Designing a helical minibinder against RhaR

The surface that our binder covers on RhaR, an HTH-type transcriptional activator, is made mostly of helices. A hydrophobic patch of leucine, methionine, valine and aromatic side chains lies beside a short glycine and glutamine loop, with lysines and arginines along one edge.

The target sequence is: MSTGQLEIAENSPDKYLLEKMMKIVQLRYSDPLFNVSVFIEELGISRSLLHKKLQSLVGQSAGRFIRNYRLNKAKEIISIHPGMNISEVAYSVGFNDPKYFTRCFTKRYGVAPSVYSLNLHES

The starting design, a minibinder of 70 residues, is: MSLRERVREKIRQLRRLIREAKRKPKTRALAEKIERSLDFAEKHISEGELKSFEKALDDGITILFTALFA

Structure prediction before any mutation:
Amino acid sequence: MSTGQLEIAENSPDKYLLEKMMKIVQLRYSDPLFNVSVFIEELGISRSLLHKKLQSLVGQSAGRFIRNYRLNKAKEIISIHPGMNISEVAYSVGFNDPKYFTRCFTKRYGVAPSVYSLNLHES
Amino acid sequence: MSLRERVREKIRQLRRLIREAKRKPKTRALAEKIERSLDFAEKHISEGELKSFEKALDDGITILFTALFA
């Protein structure tokens, strides 16, 4: 099972849980109060089960998955809205501290969000 | 787990997501794009690039998992 890893049957209970997980993240990621504890509560499952599922399926803790989802959305927003203030981007994707957002984005993508925006929209 | 071991495991995870996504019309084109990038990176990535490769694998995994289950 664990060495075979990811096997997702079309109509399994796991598929329905995964769809519910993604619906919640899509609806709540931009809320800075949304975190692992809120995620668990809305799913109606244990913390250990959520950790087990995400680690097995995507190799990420729940907290890291939410953060990476937010950072992916920030990249998308910067692409679409070149004039948007970096603090506004951070808030729009659920960070409540633009300095922390900038550190996380830079660590993940190798460039600060403002530099990423300039490089993408240069001239 | 070592960086090398994490990268190998994430490659396996991403390959499985690619396989699932190729079966579905909605995600097939995305999966094929990610697959080509992974194939190229696996052939050409050096030891000094493993840390940045792990981040790219995490992105690919997050994107494809989201597409499959959103």
């Amino acid at each position: 099972m664990s060495t075979g890893q990811l096997e997702i049957a079309e109509n399994s209970p796991d598929k329905y849980l995964l769809e519910k997980m993604m619906k919640i993240v899509q609806l709540r990621y931009s809320d800075p109060l949304f975190n692992v504890s809120v995620f668990i509560e809305e799913l109606g499952i244990s913390r250990s089960l959520l950790h087990k599922k995400l680690q097995s399926l995507v190799g990420q803790s729940a907290g890291r998955f939410i953060r990476n989802y937010r950072l992916n959305k920030a990249k998308e927003i910067i692409s679409i809205h070149p004039g948007m203030n970096i603090s506004e981007v951070a808030y729009s994707v659920g960070f409540n501290d633009p300095k922390y957002f900038t550190r996380c984005f830079t660590k993940r993508y190798g460039v600060a969000p403002s530099v990423y925006s300039l490089n993408l929209h240069e001239s | 787990m070592s960086l090398r071991e994490r990268v190998r495991e994430k490659i396996r995870q991403l390959r499985r997501l690619i396989r699932e996504a190729k079966r579905k019309p909605k995600t097939r084109a995305l999966a094929e794009k990610i697959e080509r990038s992974l194939d190229f990176a696996e052939k050409h990535i050096s030891e000094g690039e493993l840390k940045s490769f792990e981040k790219a694998l995490d992105d690919g995994i997050t994107i494809l998992f989201t597409a499959l289950f959103a």

Every structure and every change in binding here comes from computation, and none has been measured.

At the start, the binder's third helix makes most of the contact. Its I61, F65, T66 and F69 lie against the hydrophobic patch, its T62 hydrogen bonds to target Q60, and its K55 and D59 meet the basic edge. The first helix contributes too, with Q13 bonding to the backbone of target G59. Each round mutates the parent sequence, meaning the best design so far, and is judged against it.

1. Can you tell me whether E20->R, S37->E and K55->D together improve or worsen predicted binding? They worsen it greatly. In the parent, binder K55 rests against target K107 and R108 and hydrogen bonds with both, E20 grazes target I8, and S37 has no lasting contact. The variant has no reliable placement on the target, so we have no new contacts to inspect and cannot say which change of charge matters. The starting design remains the parent.

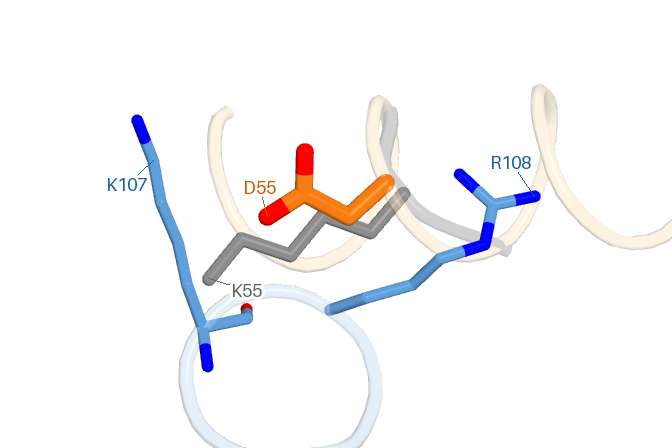
Binder K55->D beside target K107 and R108, with the old side chain in gray, the new one in orange and target residues in blue. In every panel, a dashed line is a polar contact in that particular model; a bond that most other predictions lack is treated as absent in the text.

2. Does the variant with K10->M, D58->Y and A70->E show higher predicted affinity than the parent sequence? No, far lower. All three original residues make only glancing contact: K10 with target G59, D58 with target Q60, N68 and R108, and A70 with target M22 and Q26. No dependable complex emerges after the change, and such light contacts do not explain so large a loss.

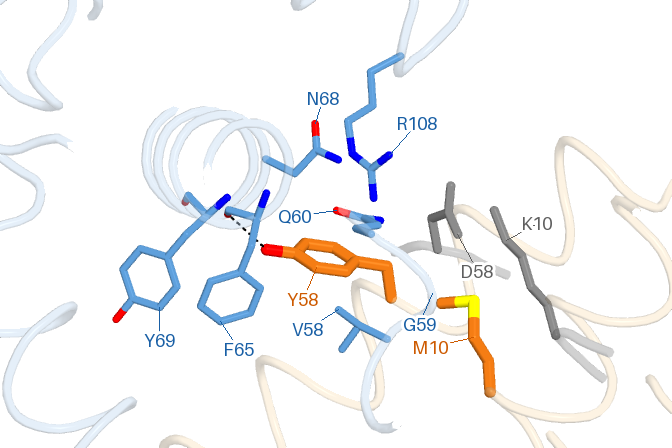
Binder D58->Y and K10->M, with target G59, Q60, N68 and R108 among the residues drawn.

3. Do R16->A, R23->K and D59->E sacrifice binding strength? Yes, predicted strength falls. Binder R16 lies against target Q5 in the parent, D59 forms a salt bridge with target R108, and R23 has no steady partner. Two of these mutations conserve charge, yet the variant's position on the target becomes uncertain. With all three made at once, we cannot divide the blame.

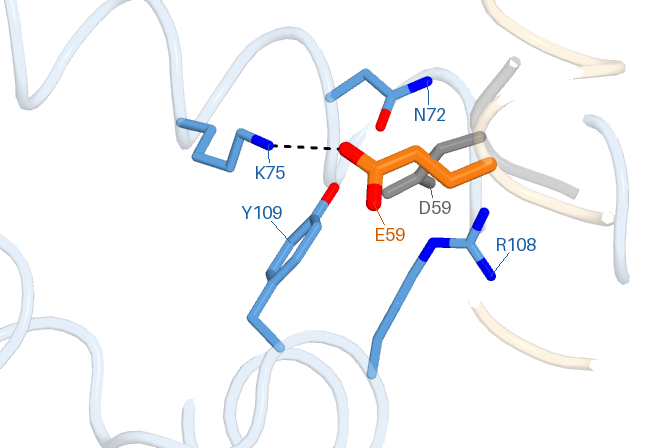
Binder D59->E among target N72, K75, R108 and Y109.

4. Does D58->L alone make this a weaker binder? Yes, it is predicted to be much weaker, with no settled binding arrangement. The aspartate only brushes target Q60, N68 and R108, but consider their chemistry: two amides and a positive charge. Leucine can neither hydrogen bond through its side chain nor offset that charge, so we may infer that this spot prefers a polar, perhaps acidic, residue.

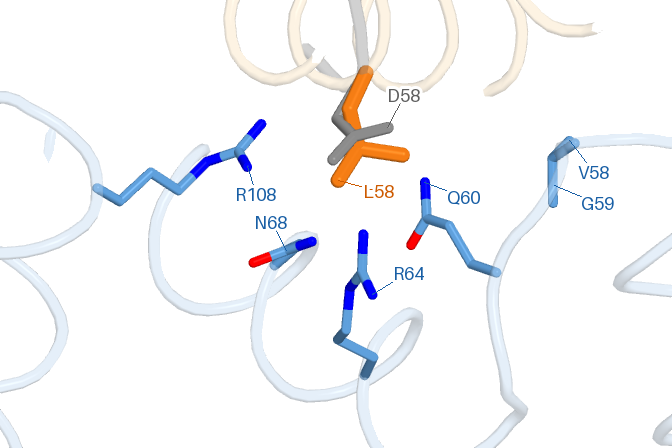
Binder D58->L near target Q60, R64, N68 and R108.

5. Is R16->N tolerated without loss of affinity? No, computed affinity drops. The parent's arginine reaches from the first helix to lie along target Q5, whereas the variant cannot be placed with confidence. Asparagine is shorter, uncharged and relatively poor at sustaining a helix, so the cause could lie in the contact or in the binder's own fold.

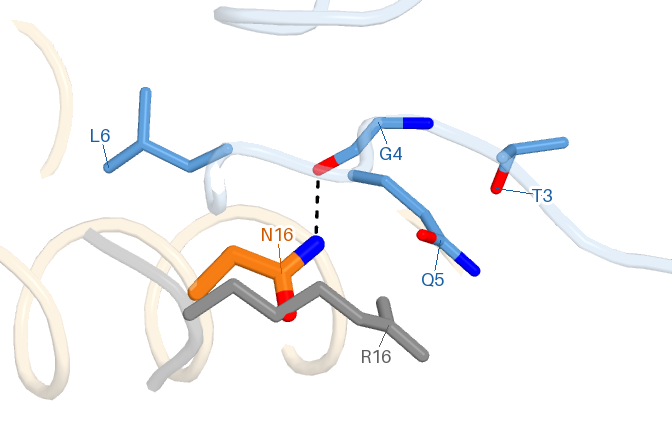
Binder R16->N beside target T3, G4, Q5 and L6.

6. True or false: R19->M, F65->L and F69->L would cost the binder some of its binding? True, and the predicted loss is large. Binder F65 nestles among target L18, M22, L57, V58 and the target's own F65, while binder F69 covers target I8, L18, E19 and M22. Binder R19 makes no consistent contact. The variant finds no convincing fit, plausibly because leucine, though hydrophobic, fills less space than an aromatic ring, but no mutation here is tested alone.

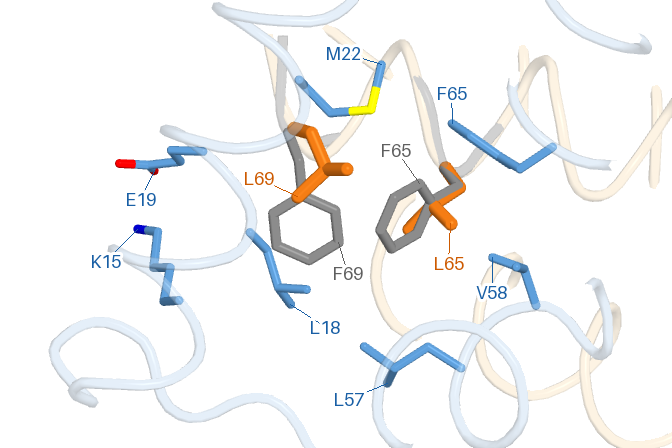
Binder F65->L and F69->L, overlaid on the earlier design's pose, with target L18, E19, M22, L57, V58 and F65.

7. Do E20->R and G60->A improve or worsen binding? They worsen it in the prediction, leaving the bound structure in doubt. In the parent, binder E20 just reaches target I8, and G60 has no stable contact. E20->R has now appeared in two losing variants, which raises suspicion, but it has company both times and the contacts offer no clear cause.

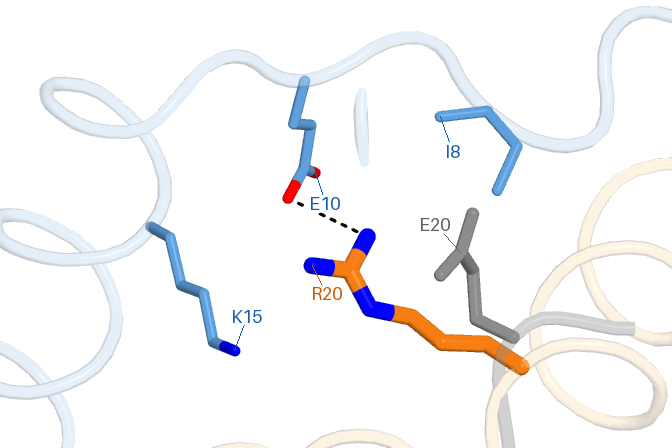
Binder E20->R near target I8, E10 and K15.

8. Does the L17->F variant show enhanced affinity over the parent sequence? No, its modelled affinity is sharply diminished. Binder L17, in the first helix, only skims target L57. You might think a larger side chain would close the gap, yet no trustworthy complex results. Perhaps the rigid ring crowds the interface or the binder's own helices.

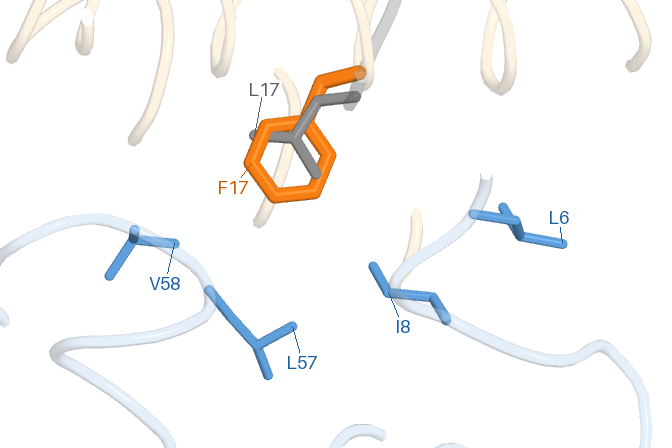
Binder L17->F with target L6, I8, L57 and V58.

9. Is binding strength sacrificed by D59->R, F65->M and T66->V? Yes, heavily, by prediction. In the parent, binder D59 pairs with target R108, F65 sits in the hydrophobic patch, and T66 leans on target M22 and Y69. The variant's contacts cannot be read reliably. An arginine facing another arginine is a likely liability, as is the missing ring, though their effects cannot be separated.

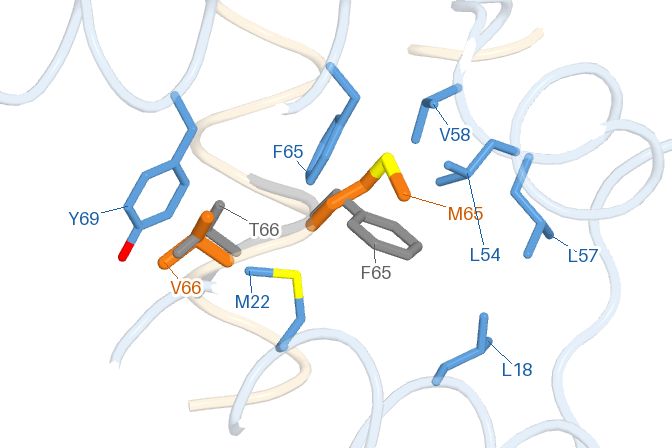
Binder F65->M and T66->V, superimposed on the earlier design's pose, with target L18, M22, L57, V58, F65 and Y69.

10. Do K55->D, D59->E and I61->S make this a weaker binder? No, a stronger one is predicted, and it becomes the parent sequence. Binder D55 gives up the lysine's contacts with target K107 but keeps a backbone hydrogen bond to target R108. Binder E59 trades a salt bridge with target R108 for one with target K75, while lying against target R108 and Y109. Binder S61 meets target V58, as isoleucine did. More negative charge and a longer reach plausibly suit this basic edge, although no single mutation can claim the gain. Notice that K55->D and D59->E each belonged to a losing combination earlier.

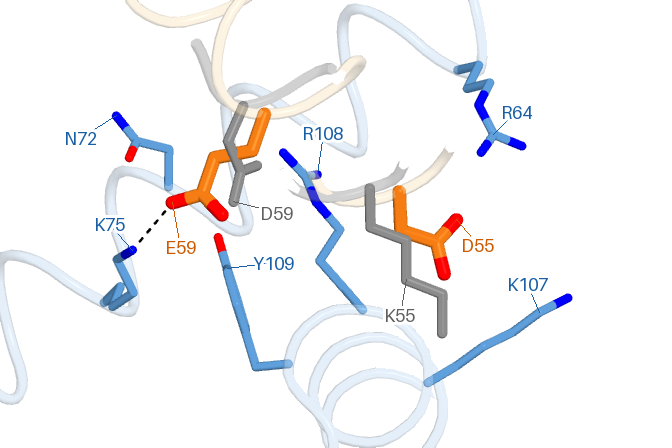
Binder D59->E and K55->D with target R64, K75, K107, R108 and Y109.

11. Is R16->A tolerated without loss of affinity? Yes, and predicted affinity even improves, so the alanine is carried forward. The arginine lay against target Q5 and hydrogen bonded to it, whereas alanine makes only faint contact with target G4, Q5 and L6. The contacts therefore do not explain the gain. Alanine favors a helix far more than asparagine does, which could reconcile this with round 5. However, that round had a different parent, as did round 3, where R16->A lost alongside other mutations.

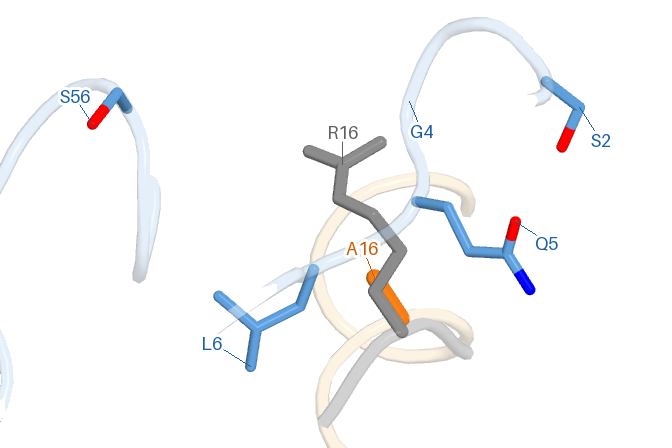
Binder R16->A near target G4, Q5, L6 and S56.

12. True or false: D55->P and D58->N would cost some binding? True, a great deal of predicted binding is lost. In the current parent, binder D55 makes its backbone hydrogen bond to target R108. Binder D58 now sits against target Q60, with a backbone hydrogen bond to it, and forms a salt bridge with target R64. The variant has no well-defined seat. Proline can distort a helix and asparagine lacks the charge for the bridge, so either could be responsible.

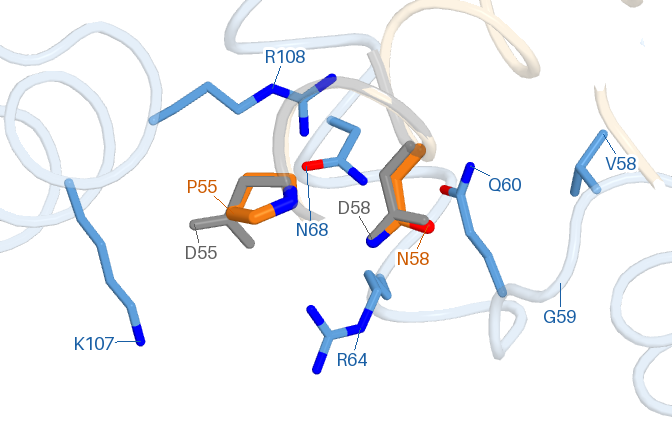
Binder D58->N and D55->P, laid over the earlier design's pose, with target Q60, R64, K107 and R108.

13. Can you tell me whether A16->L with F69->L improves or worsens binding? The pair worsens computed binding severely, and no credible arrangement is found. In the parent, binder A16 lightly touches target G4, Q5 and L6, while F69 spreads over target I8, L18, E19 and M22. Together with round 6, this suggests that the ring at binder position 69 matters, though added bulk at 16 may also contribute.

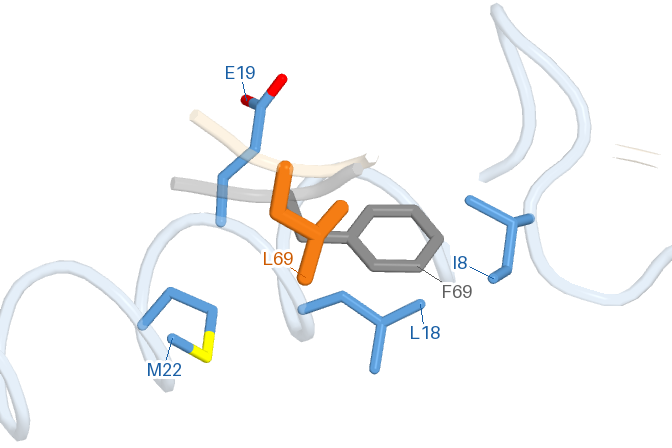
Binder F69->L with target I8, L18, E19 and M22.

14. Does the K51->E variant show enhanced affinity over the parent sequence? No, its predicted affinity is comparable, and the parent stays. Binder K51 sits close to the like charge of target K107, and glutamate removes that pairing without finding a steady partner of its own. Elsewhere, binder D55 gains a salt bridge with target R64, and binder I63 settles against target N72. More attractive contacts do not always add up to a better outcome.

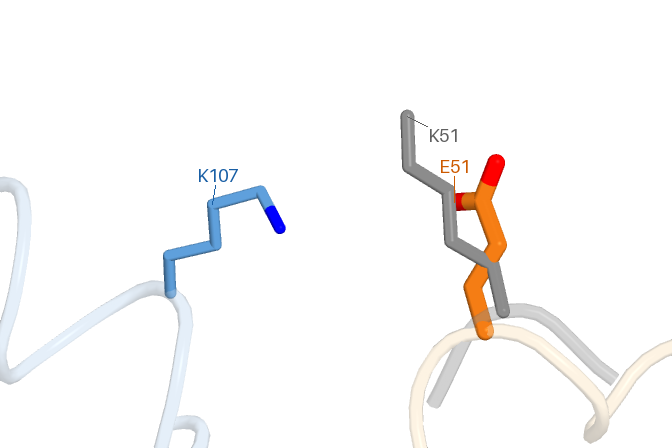
Binder K51->E and target K107.

15. Do R12->Y, R19->K and E59->R sacrifice binding strength? Yes, the expected sacrifice is large. In the parent, binder R12 hydrogen bonds to the backbone of target G4, R19 grazes target G4 and Q5, and E59 bridges to target K75 beside target R108 and Y109. Where the variant sits is unresolved. As in round 9, arginine at binder position 59 would face positive charges, making repulsion a reasonable but unproven explanation.

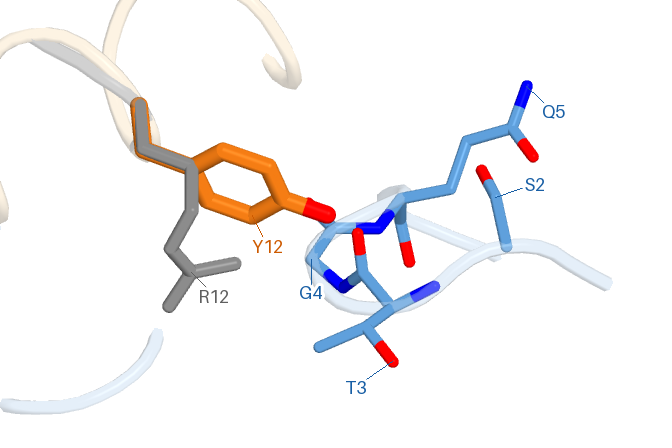
Binder R12->Y, placed on the earlier design's pose, with target S2, T3, G4 and Q5.

16. Does T66->A make this a weaker binder? No, the modelled binding is stronger, and the mutation joins the parent sequence. Alanine rests on target M22 and Y69 just as threonine did. Meanwhile, binder I63 gains contact with target N72, and binder K51 no longer sits near target K107. A smaller, helix-favoring side chain with no hydroxyl to bury may let the third helix seat more comfortably.

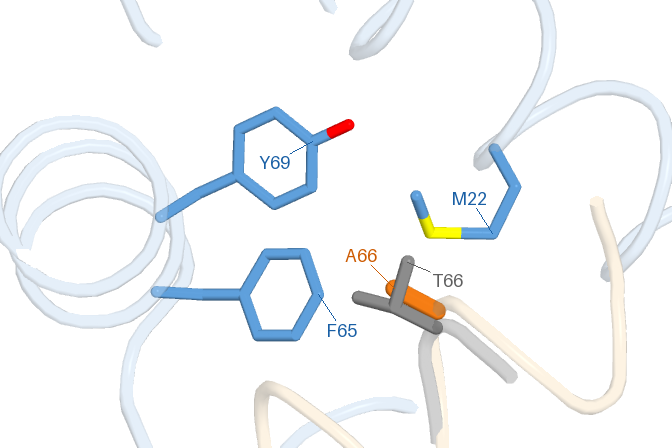
Binder T66->A with target M22, F65 and Y69.

17. Are R23->K and K51->E tolerated without loss of affinity? Yes, predicted affinity actually rises, and both are kept. Binder position 23 has no persistent target contact before or after. Binder K51 now lies near the positive target R64, and glutamate relieves this while making no steady contact itself. The gains appear elsewhere: binder A16 meets target L6, D55 forms a salt bridge with target K107, and E59 hydrogen bonds to target Y109. Since K51->E alone looks neutral in round 14, the benefit may depend on R23->K or on the alanine now at binder position 66.

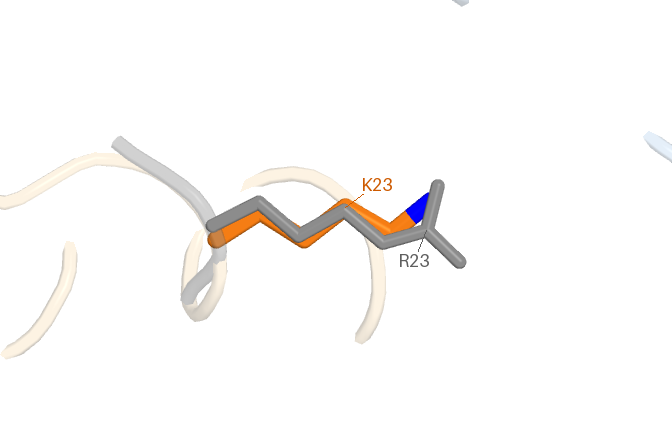
Binder R23->K, with no target residue near enough to be drawn.

18. True or false: D58->W, A66->V and F69->Y would cost the binder some binding? True, predicted binding falls steeply, and the parent stands. Binder D58 engages target Q60 and R64, A66 fits against target M22 and Y69, and F69 lies over target I8, L18, E19 and M22. Every replacement is larger, and tryptophan also removes a negative charge. Crowding and a lost salt bridge are plausible causes, but the variant yields no dependable structure to check.

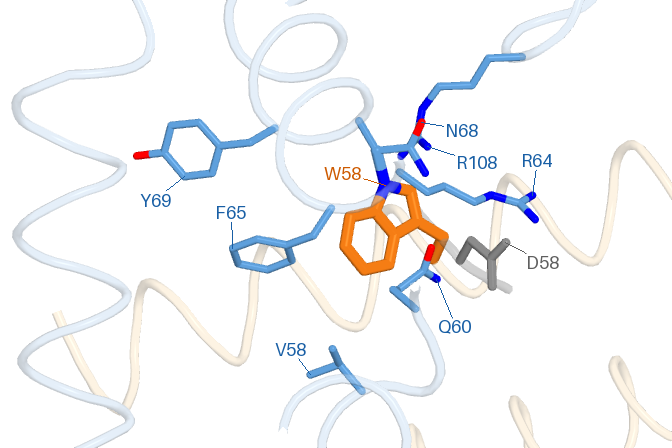
Binder D58->W among target Q60, R64, F65, N68, Y69 and R108.

The best design overall is the one from round 17, which carries R16->A, R23->K, K51->E, K55->D, D59->E, I61->S and T66->A. It is predicted to bind far better than the start, and its interface is modelled with confidence.

Its sequence is: MSLRERVREKIRQLRALIREAKKKPKTRALAEKIERSLDFAEKHISEGELESFEDALDEGSTILFAALFA

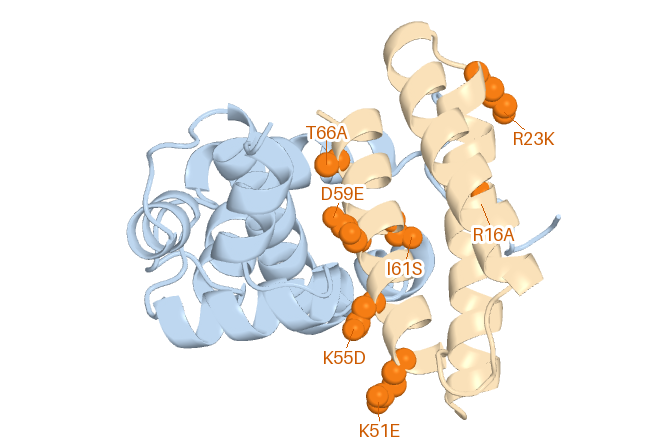
The whole final complex, with the target in pale blue, the binder in pale orange and the side chains that differ from the start as orange spheres.

So what does this target want from a binder? On the hydrophobic patch around target L18 and M22, the predictions favor phenylalanines at binder positions 65 and 69, with a small alanine at 66 against target M22 and Y69. Every variant that replaces either ring fares much worse, though always alongside other mutations. Serine suffices at binder position 61.

Along the basic edge, the predictions favor acidic residues: binder D55 pairs with target R64 and K107, D58 with target R64, and E59 with target K75 and R108. Glutamate at binder position 51 is at least tolerated. Polar groups hold the target's short loop, with binder T62 bonding to target Q60 and binder K10 and Q13 to the backbone of target G59, though none of these is tested alone. On the first helix, alanine is favored at 16, beside target L6.

What should you avoid? The clearest predicted penalties, each from a single mutation, are for leucine at binder position 58, phenylalanine at 17 and, less severely, asparagine at 16. Combined mutations also argue, with less certainty, against arginine at 59, proline at 55, valine at 66 and any loss of the negative charge at 58.